# A nanobody against a Burkholderia cenocepacia OmpA family protein

The starting design is a nanobody whose CDR2 lies along an exposed strand of the target, an OmpA family protein from Burkholderia cenocepacia. All structures and outcomes here are computed predictions, untested by experiment.

Target sequence, possibly a single domain: MMATVGRTIAASVPGAYVQVVGYTDNVPAGAISRGNNQAPSKARAREVARIFAAAGVPMQNISATGQGDADPLADNGTAPGRSRNRRVEVTVSN

Starting nanobody: QVQLVESGGGLVQAGGSLRLSCAASGSDSGFFAMGWYRQAPGKQRELVAAIIDDGILIYADSVKGRFTLSRDNAKNTVYLQMNSLKPEDTAVYYCNVLREGDYWGQGTQVTVSS

Predicted structure:
């Protein structure tokens, strides 16, 4: 399913640049050098980036970064809010 | 067979807001991906925003920061909150959902006047 979605998006925007940014909720993921979940957020971004690459987006057109627990979408004080904050945001430009 | 009911389009002044809704019915399971594409006269259909498996949010660069996509899984409904609308956002907006197949709405017109 993920590969099929990646191919559909890649086919609809040929030549696109794909920026992948990972986010976490505010729950620490262990002892990480930055302490704000940077490493896990970048790992999520890289996983999604590999899907787009496998779907045919050239690697030079993909960037993957992590923003840790920055920019929450919802209340980190609730389980539903934390679930919404654990996400990957993708920006597609032509 | 999946049915899509789109709503929330219309005419709005530049700087205004609209909220699009797309309710998917005809399946007992949730959808893997839901989102919106748009097509202006004389242009190709382009991705606006999509949500995949509740954890991947995709936005066109031209709408990032102004449009917010959300999904209500209990209602199989996706919403597109469109703020700070510009005349270049004028288009027919198509709901798109993916499960076993690829399903498209009939489109809803959004017109942003200057």
């Amino acid at each position: 399913m993920m590969a099929t979605v990646g191919r559909t998006i890649a086919a609809s925007v040929p030549g696109a640049y794909v920026q992948v940014v990972g986010y976490t909720d505010n729950v620490p993921a262990g002892a990480i050098s930055r302490g704000n979940n940077q490493a896990p957020s970048k790992a999520r971004a890289r996983e999604v980036a590999r899907i787009f690459a496998a779907a045919g987006v050239p690697m030079q057109n993909i960037s993957a970064t992590g923003q840790g627990d920055a920019d929450p979408l919802a209340d980190n004080g609730t389980a539903p809010g934390r679930s919404r904050n654990r996400r990957v945001e993708v920006t597609v430009s032509n | 067979q999946v049915q899509l009911v789109e709503s929330g389009g219309g005419l709005v002044q530049a700087g205004g807001s609209l909220r699009l809704s797309c309710a998917a019915s005809g399946s007992d399971s949730g959808f893997f991906a839901m989102g919106w594409y748009r097509q202006a006269p004389g242009k190709q259909r382009e991705l606006v925003a999509a949500i995949i498996d509740d954890g991947i949010l995709i936005y066109a660069d031209s709408v990032k920061g102004r449009f917010t996509l959300s999904r209500d899984n209990a209602k199989n409904t996706v919403y597109l909150q469109m703020n700070s609308l510009k005349p270049e956002d004028t288009a027919v907006y198509y709901c798109n959902v993916l499960r076993e197949g690829d399903y498209w709405g009939q489109g809803t017109q959004v017109t942003v006047s200057s």

Numbering is sequential along each chain and follows no antibody scheme. Binder Gly55, Leu57, Tyr59 and Asp61 make backbone hydrogen bonds along the target strand bearing Val88, Val90 and Val92, and binder Lys64 hydrogen-bonds to target Thr91. Nearby, binder Phe32 and Ile52 rest against the start of the target's N-terminal helix. Substitutions are always in the binder, and each mutant builds on the running best, initially this design.

## Facing the N-terminal helix

The first mutant combines Ile52Arg and Ile56Thr in CDR2. Both isoleucines touch target Met2, and Ile52 also meets Val5. Against the target, this form is predicted to perform far worse than the running best. No reliable pose emerges. A charge on this nonpolar patch is a plausible cause, but the two substitutions cannot be separated.

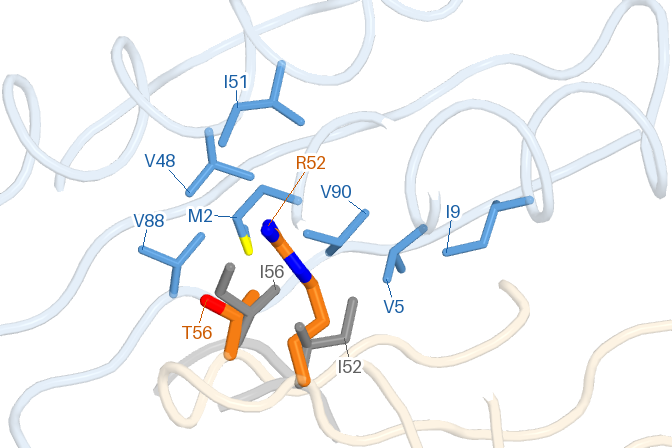
Ile52Arg and Ile56Thr laid onto the earlier pose near target Met2 and Val5, with old side chains gray, new ones orange and target residues blue. Each close-up shows one of several predicted models, with close polar atoms joined by dashes; the text counts only contacts that most of the models share.

Asp102Ser changes a CDR3 residue with no steady target contact. In simulations of the complex, the variant is predicted to bind far less favorably than the running best. Its placement on the target becomes uncertain, which the contacts do not explain.

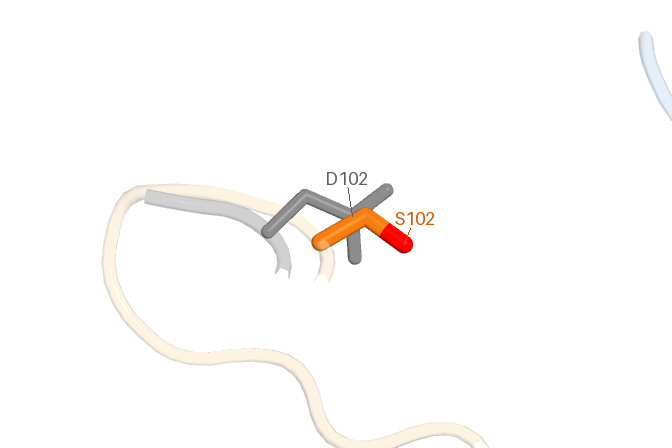
Asp102Ser, with no target residue close enough to be drawn.

Leu98Ile alters a CDR3 side chain that only grazes target Val5. The substitution pushes predicted binding upward. Ile98 sits against Val5 and Thr8, although binder Ile56 loses target Met2. Branching closer to the backbone probably suits this helix face. Leu98Ile is carried forward.

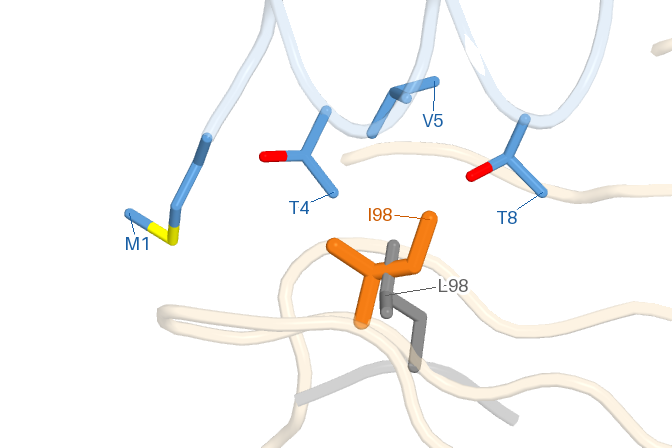
Leu98Ile beside target Met1, Thr4, Val5 and Thr8.

Arg99Asp reverses the charge of a CDR3 residue that brushes target Met1. The predicted outcome, compared with the running best, is a large loss. Asp99 finds no steady partner, binder Phe32 loses target Met2, and binder Leu47 loses target Val92. Arg99 may therefore help indirectly, perhaps by shaping its loop.

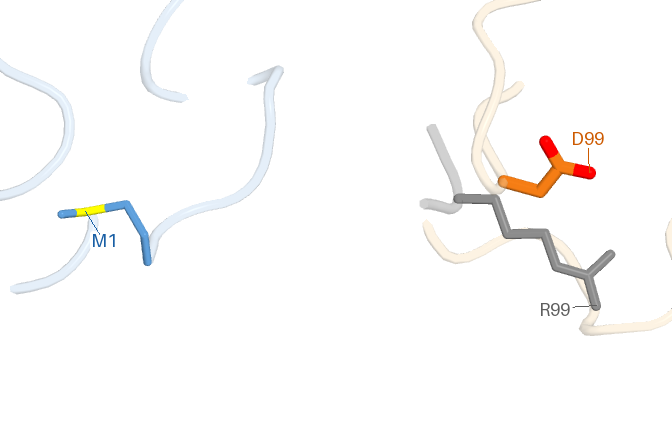
Arg99Asp near target Met1.

## CDR2 and the target strand

Gly55Asp adds a side chain where the binder has only a backbone hydrogen bond to target Val88. This form is predicted to perform better than the running best. Asp55 keeps that bond and forms a salt bridge with target Arg44. The charge pairing may help, as may simply replacing a flexible glycine where the strands meet. Gly55Asp is kept.

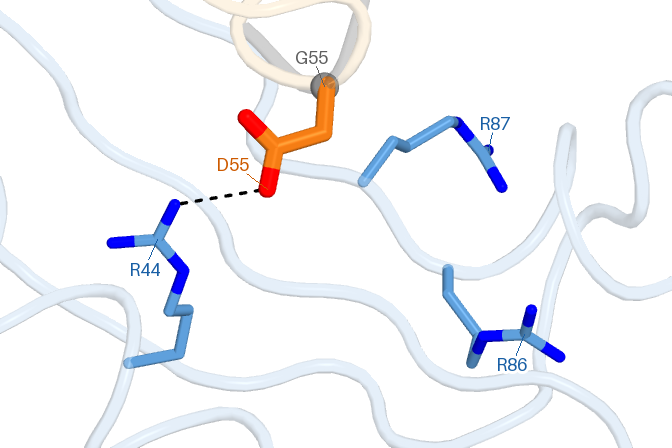
Gly55Asp among target Arg44, Arg86 and Arg87.

Asp55Glu lengthens the acid that pairs with target Arg44. The variant is computed to bind about as favorably as the running best. The salt bridge and the backbone bond to Val88 both persist, suggesting room for either length. Asp55 stays.

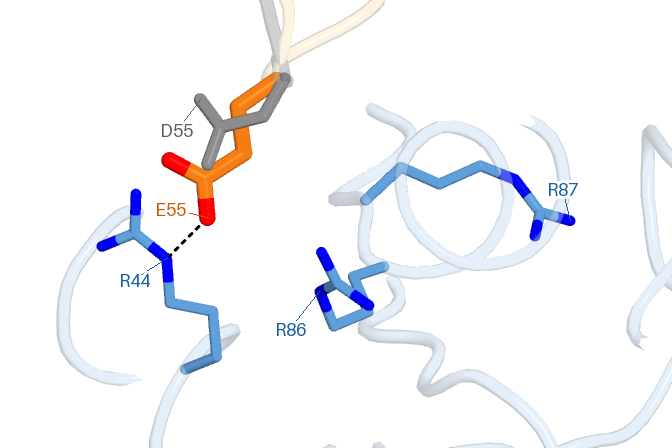
Asp55Glu among target Arg44, Arg86 and Arg87.

Ile52Asn puts a polar amide in place of a side chain resting on target Val5. It pushes predicted binding sharply downward. The binder has no dependable pose, probably because asparagine cannot reproduce the close nonpolar fit of isoleucine.

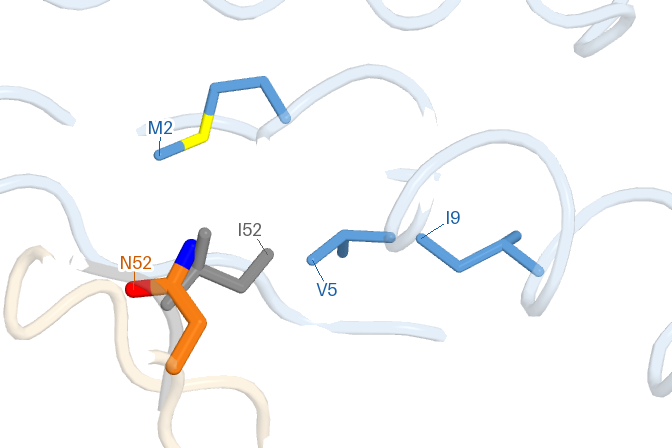
Ile52Asn near target Met2, Val5 and Ile9.

Leu57Ala and Arg99Thr come together. Leu57 makes backbone bonds to target Val88 and Val90, while Arg99 lightly touches Met1. Relative to the running best, the computed outcome is a large loss. Ala57 keeps the backbone bonds, and Thr99 has no steady contact. Either could be responsible, and removing Arg99 has already proved costly in the predictions.

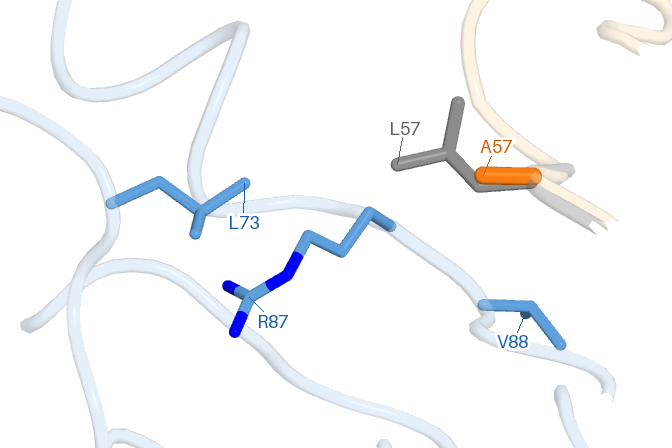
Leu57Ala near target Leu73, Arg87 and Val88.

Tyr59Leu removes the aromatic ring from a residue whose backbone bonds to target Val90 and Val92. This form is predicted to perform on a par with the running best. Both bonds remain, so the position appears to work mainly through its backbone. Tyr59 is retained.

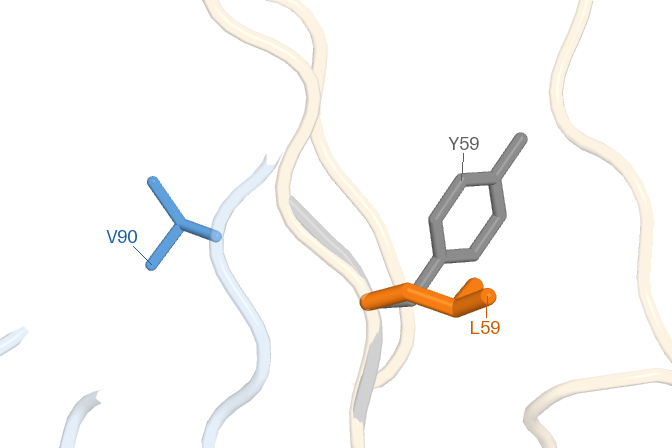
Tyr59Leu beside target Val90.

## Between strand and helix

The next mutant pairs Ile58Val with Asp102Ser. Ile58 lies against target Val90, and Asp102 now just reaches Thr8. In simulations, the variant is predicted to bind more favorably than the running best. Val58 touches both Ile9 and Val90, while Ser102 has no steady contact. Binder Ala33 gains target Val5, and binder Leu47 gains Ile9 and a backbone hydrogen bond to Ser12.

The smaller valine may let the helix settle closer. Neither substitution is isolated on this background, however, and Asp102Ser fared very badly in the starting design, so its effect seems to depend on context. Both are carried forward.

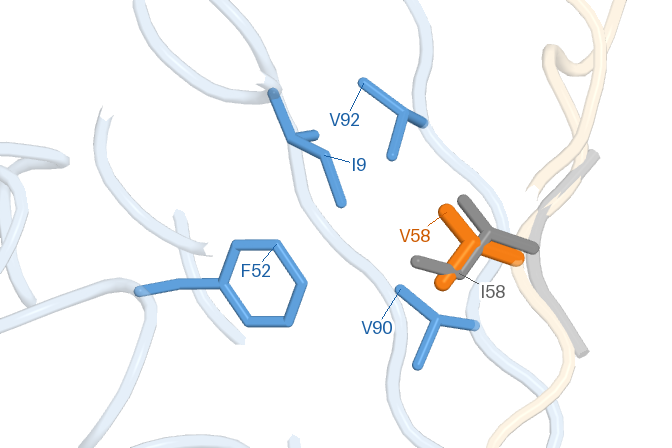
Ile58Val among target Ile9, Phe52, Val90 and Val92.

## The helix tip

Phe32Leu changes the CDR1 residue covering target Met1, Met2 and Val5. It leaves predicted binding about where it was. Leu32 touches the same residues, suggesting that nonpolar bulk is enough without a ring. Phe32 stays.

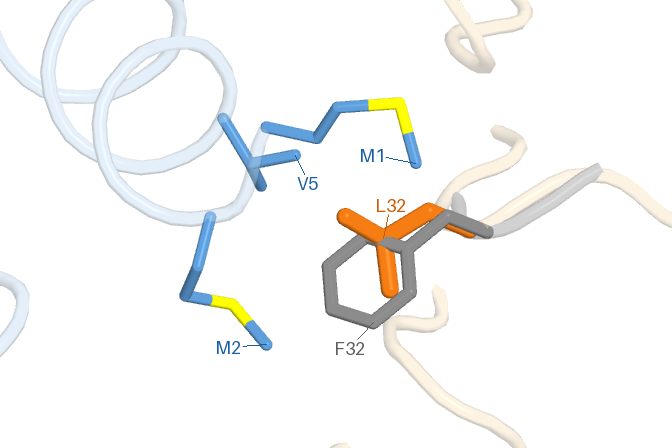
Phe32Leu against target Met1, Met2 and Val5.

Phe32Leu returns alongside Glu100Gly, at a CDR3 position that skims target Met1. Compared with the running best, the predicted outcome is a wash. Leu32 keeps the contacts of Phe32, and Gly100 grazes Met1 and Thr4. Binder Asp53 gains target Met2 and binder Ile56 gains Val88, but binder Val58 loses Ile9. Since Phe32Leu alone is neutral, the Glu100 side chain seems dispensable. Neither substitution is adopted.

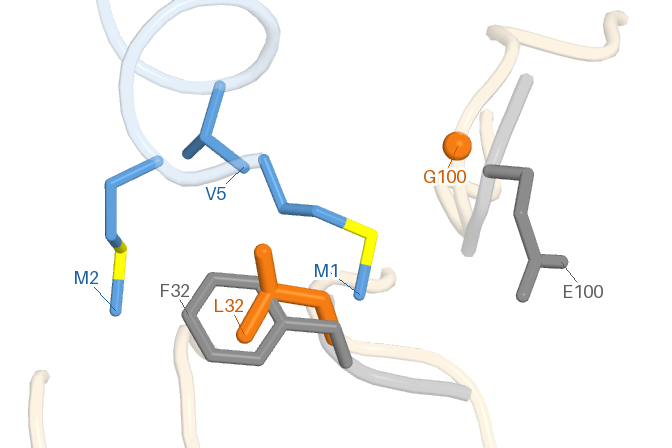
Phe32Leu and Glu100Gly near target Met1, Met2 and Val5.

## Side chains in and around CDR2

Leu57Ser places a small polar residue where the binder backbone pairs with target Val88 and Val90. This form is predicted to perform worse than the running best. The backbone bonds survive and binder Ile56 gains target Val88, so the contacts do not account for the drop. Leucine may support the strand shape or shield those bonds from water better.

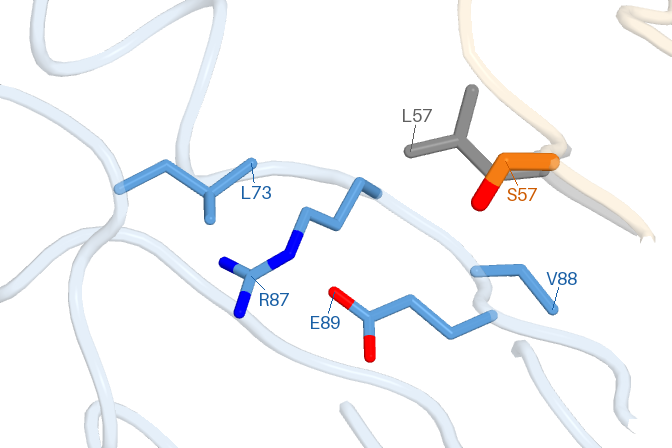
Leu57Ser near target Leu73, Arg87, Val88 and Glu89.

Val58Leu enlarges the side chain between target Ile9 and Val90. The variant is computed to bind less favorably than the running best. Leu58 touches target Phe52, Val90 and Val92 but leaves Ile9. The helix contacts that binder Ala33 and Leu47 had gained also disappear, suggesting that the extra bulk holds the helix away.

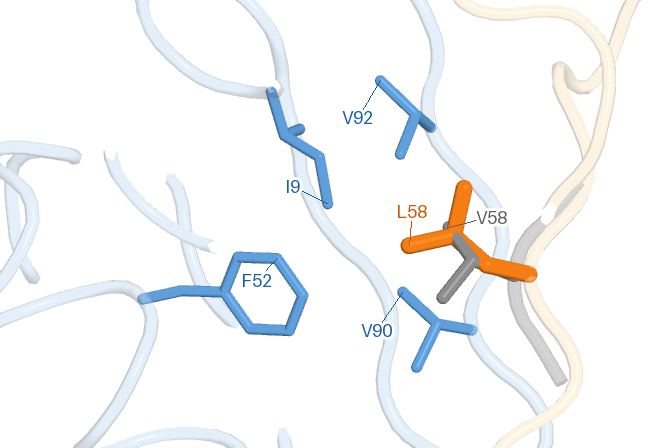
Val58Leu among target Ile9, Phe52, Val90 and Val92.

Leu57Glu brings a charge to the position that pairs with target Val88 and Val90. It pushes predicted binding steeply downward. Glu57 keeps the backbone bonds and forms a salt bridge with target Arg84, but also approaches target Glu89. Binder Ala33 loses target Val5, and binder Val58 loses Ile9. Repulsion probably adds to the cost of giving up leucine.

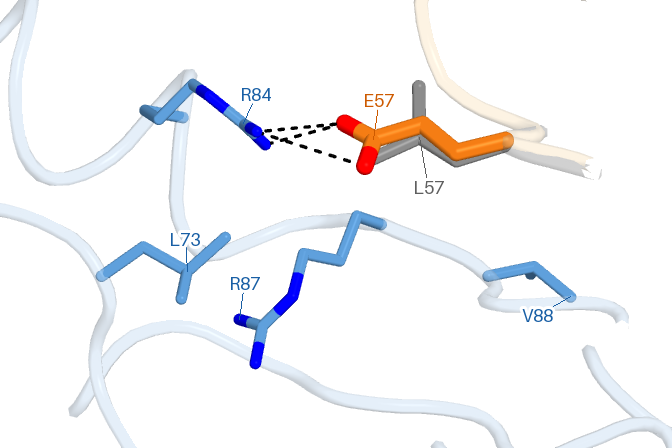
Leu57Glu near target Leu73, Arg84, Arg87 and Val88.

Ile52Trp puts a large aromatic group where isoleucine meets target Met2 and Val5. The predicted outcome against the running best is a heavy loss. Again no trustworthy pose appears. Taken with the arginine and asparagine mutants, this suggests a site that needs compact size as well as nonpolar character.

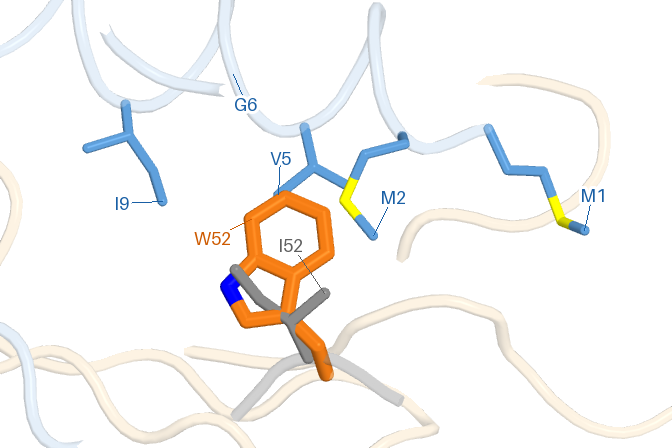
Ile52Trp laid onto the earlier pose near target Met2, Val5, Gly6 and Ile9.

Asp55Ser is combined with Glu100Tyr. Asp55 holds the salt bridge to target Arg44 and a backbone bond to Val88, while Glu100 brushes Met1. This form is predicted to perform about level with the running best. Ser55 keeps only the backbone bond, Tyr100 has no steady contact, and binder Leu57 gains target Glu89. The salt bridge thus seems optional, unless Tyr100 offsets its loss. Neither substitution is kept.

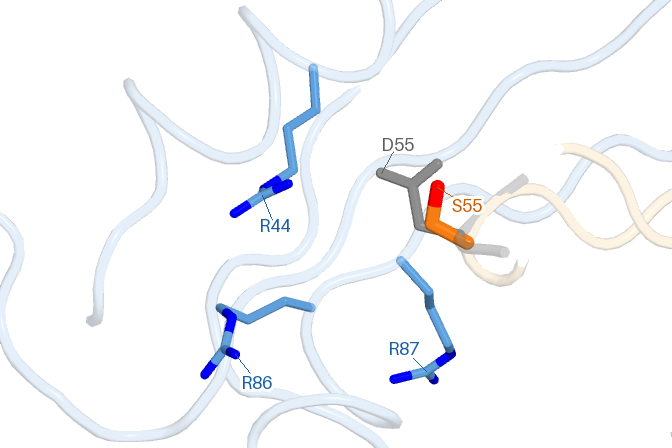
Asp55Ser near target Arg44, Arg86 and Arg87.

## What this target wants

The overall best carries Gly55Asp, Ile58Val, Leu98Ile and Asp102Ser. It has a confidently modelled interface and is predicted to bind far better than the starting design.

Final nanobody: QVQLVESGGGLVQAGGSLRLSCAASGSDSGFFAMGWYRQAPGKQRELVAAIIDDDILVYADSVKGRFTLSRDNAKNTVYLQMNSLKPEDTAVYYCNVIREGSYWGQGTQVTVSS

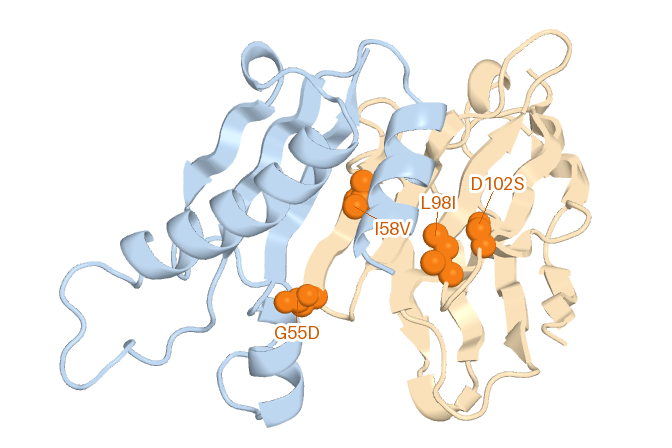
The whole final complex, with the target pale blue, the binder pale orange and side chains that differ from the start as orange spheres.

The predictions favor a binder that pairs with the target's Val88 to Val92 strand while covering the neighboring helix. Binder positions 55, 57, 59 and 61 supply the backbone bonds, with Lys64 reaching target Thr91. Position 55 does better with aspartate than glycine, though glutamate and possibly serine serve equally. Position 57 prefers leucine, while 59 accepts tyrosine or leucine.

Against the helix, the predictions favor well-fitted nonpolar side chains: isoleucine at binder positions 52 and 98, phenylalanine or leucine at 32, and valine at 58, tested together with Ser102. Binder Ala33, Tyr37, Leu47 and Trp104 complete this surface, and position 100 appears permissive.

The predictions disfavor polar or oversized residues at 52, serine or glutamate at 57, leucine at 58, and replacing Arg99 despite its faint contact. A new salt bridge is no guarantee of a predicted gain, especially with a like charge nearby.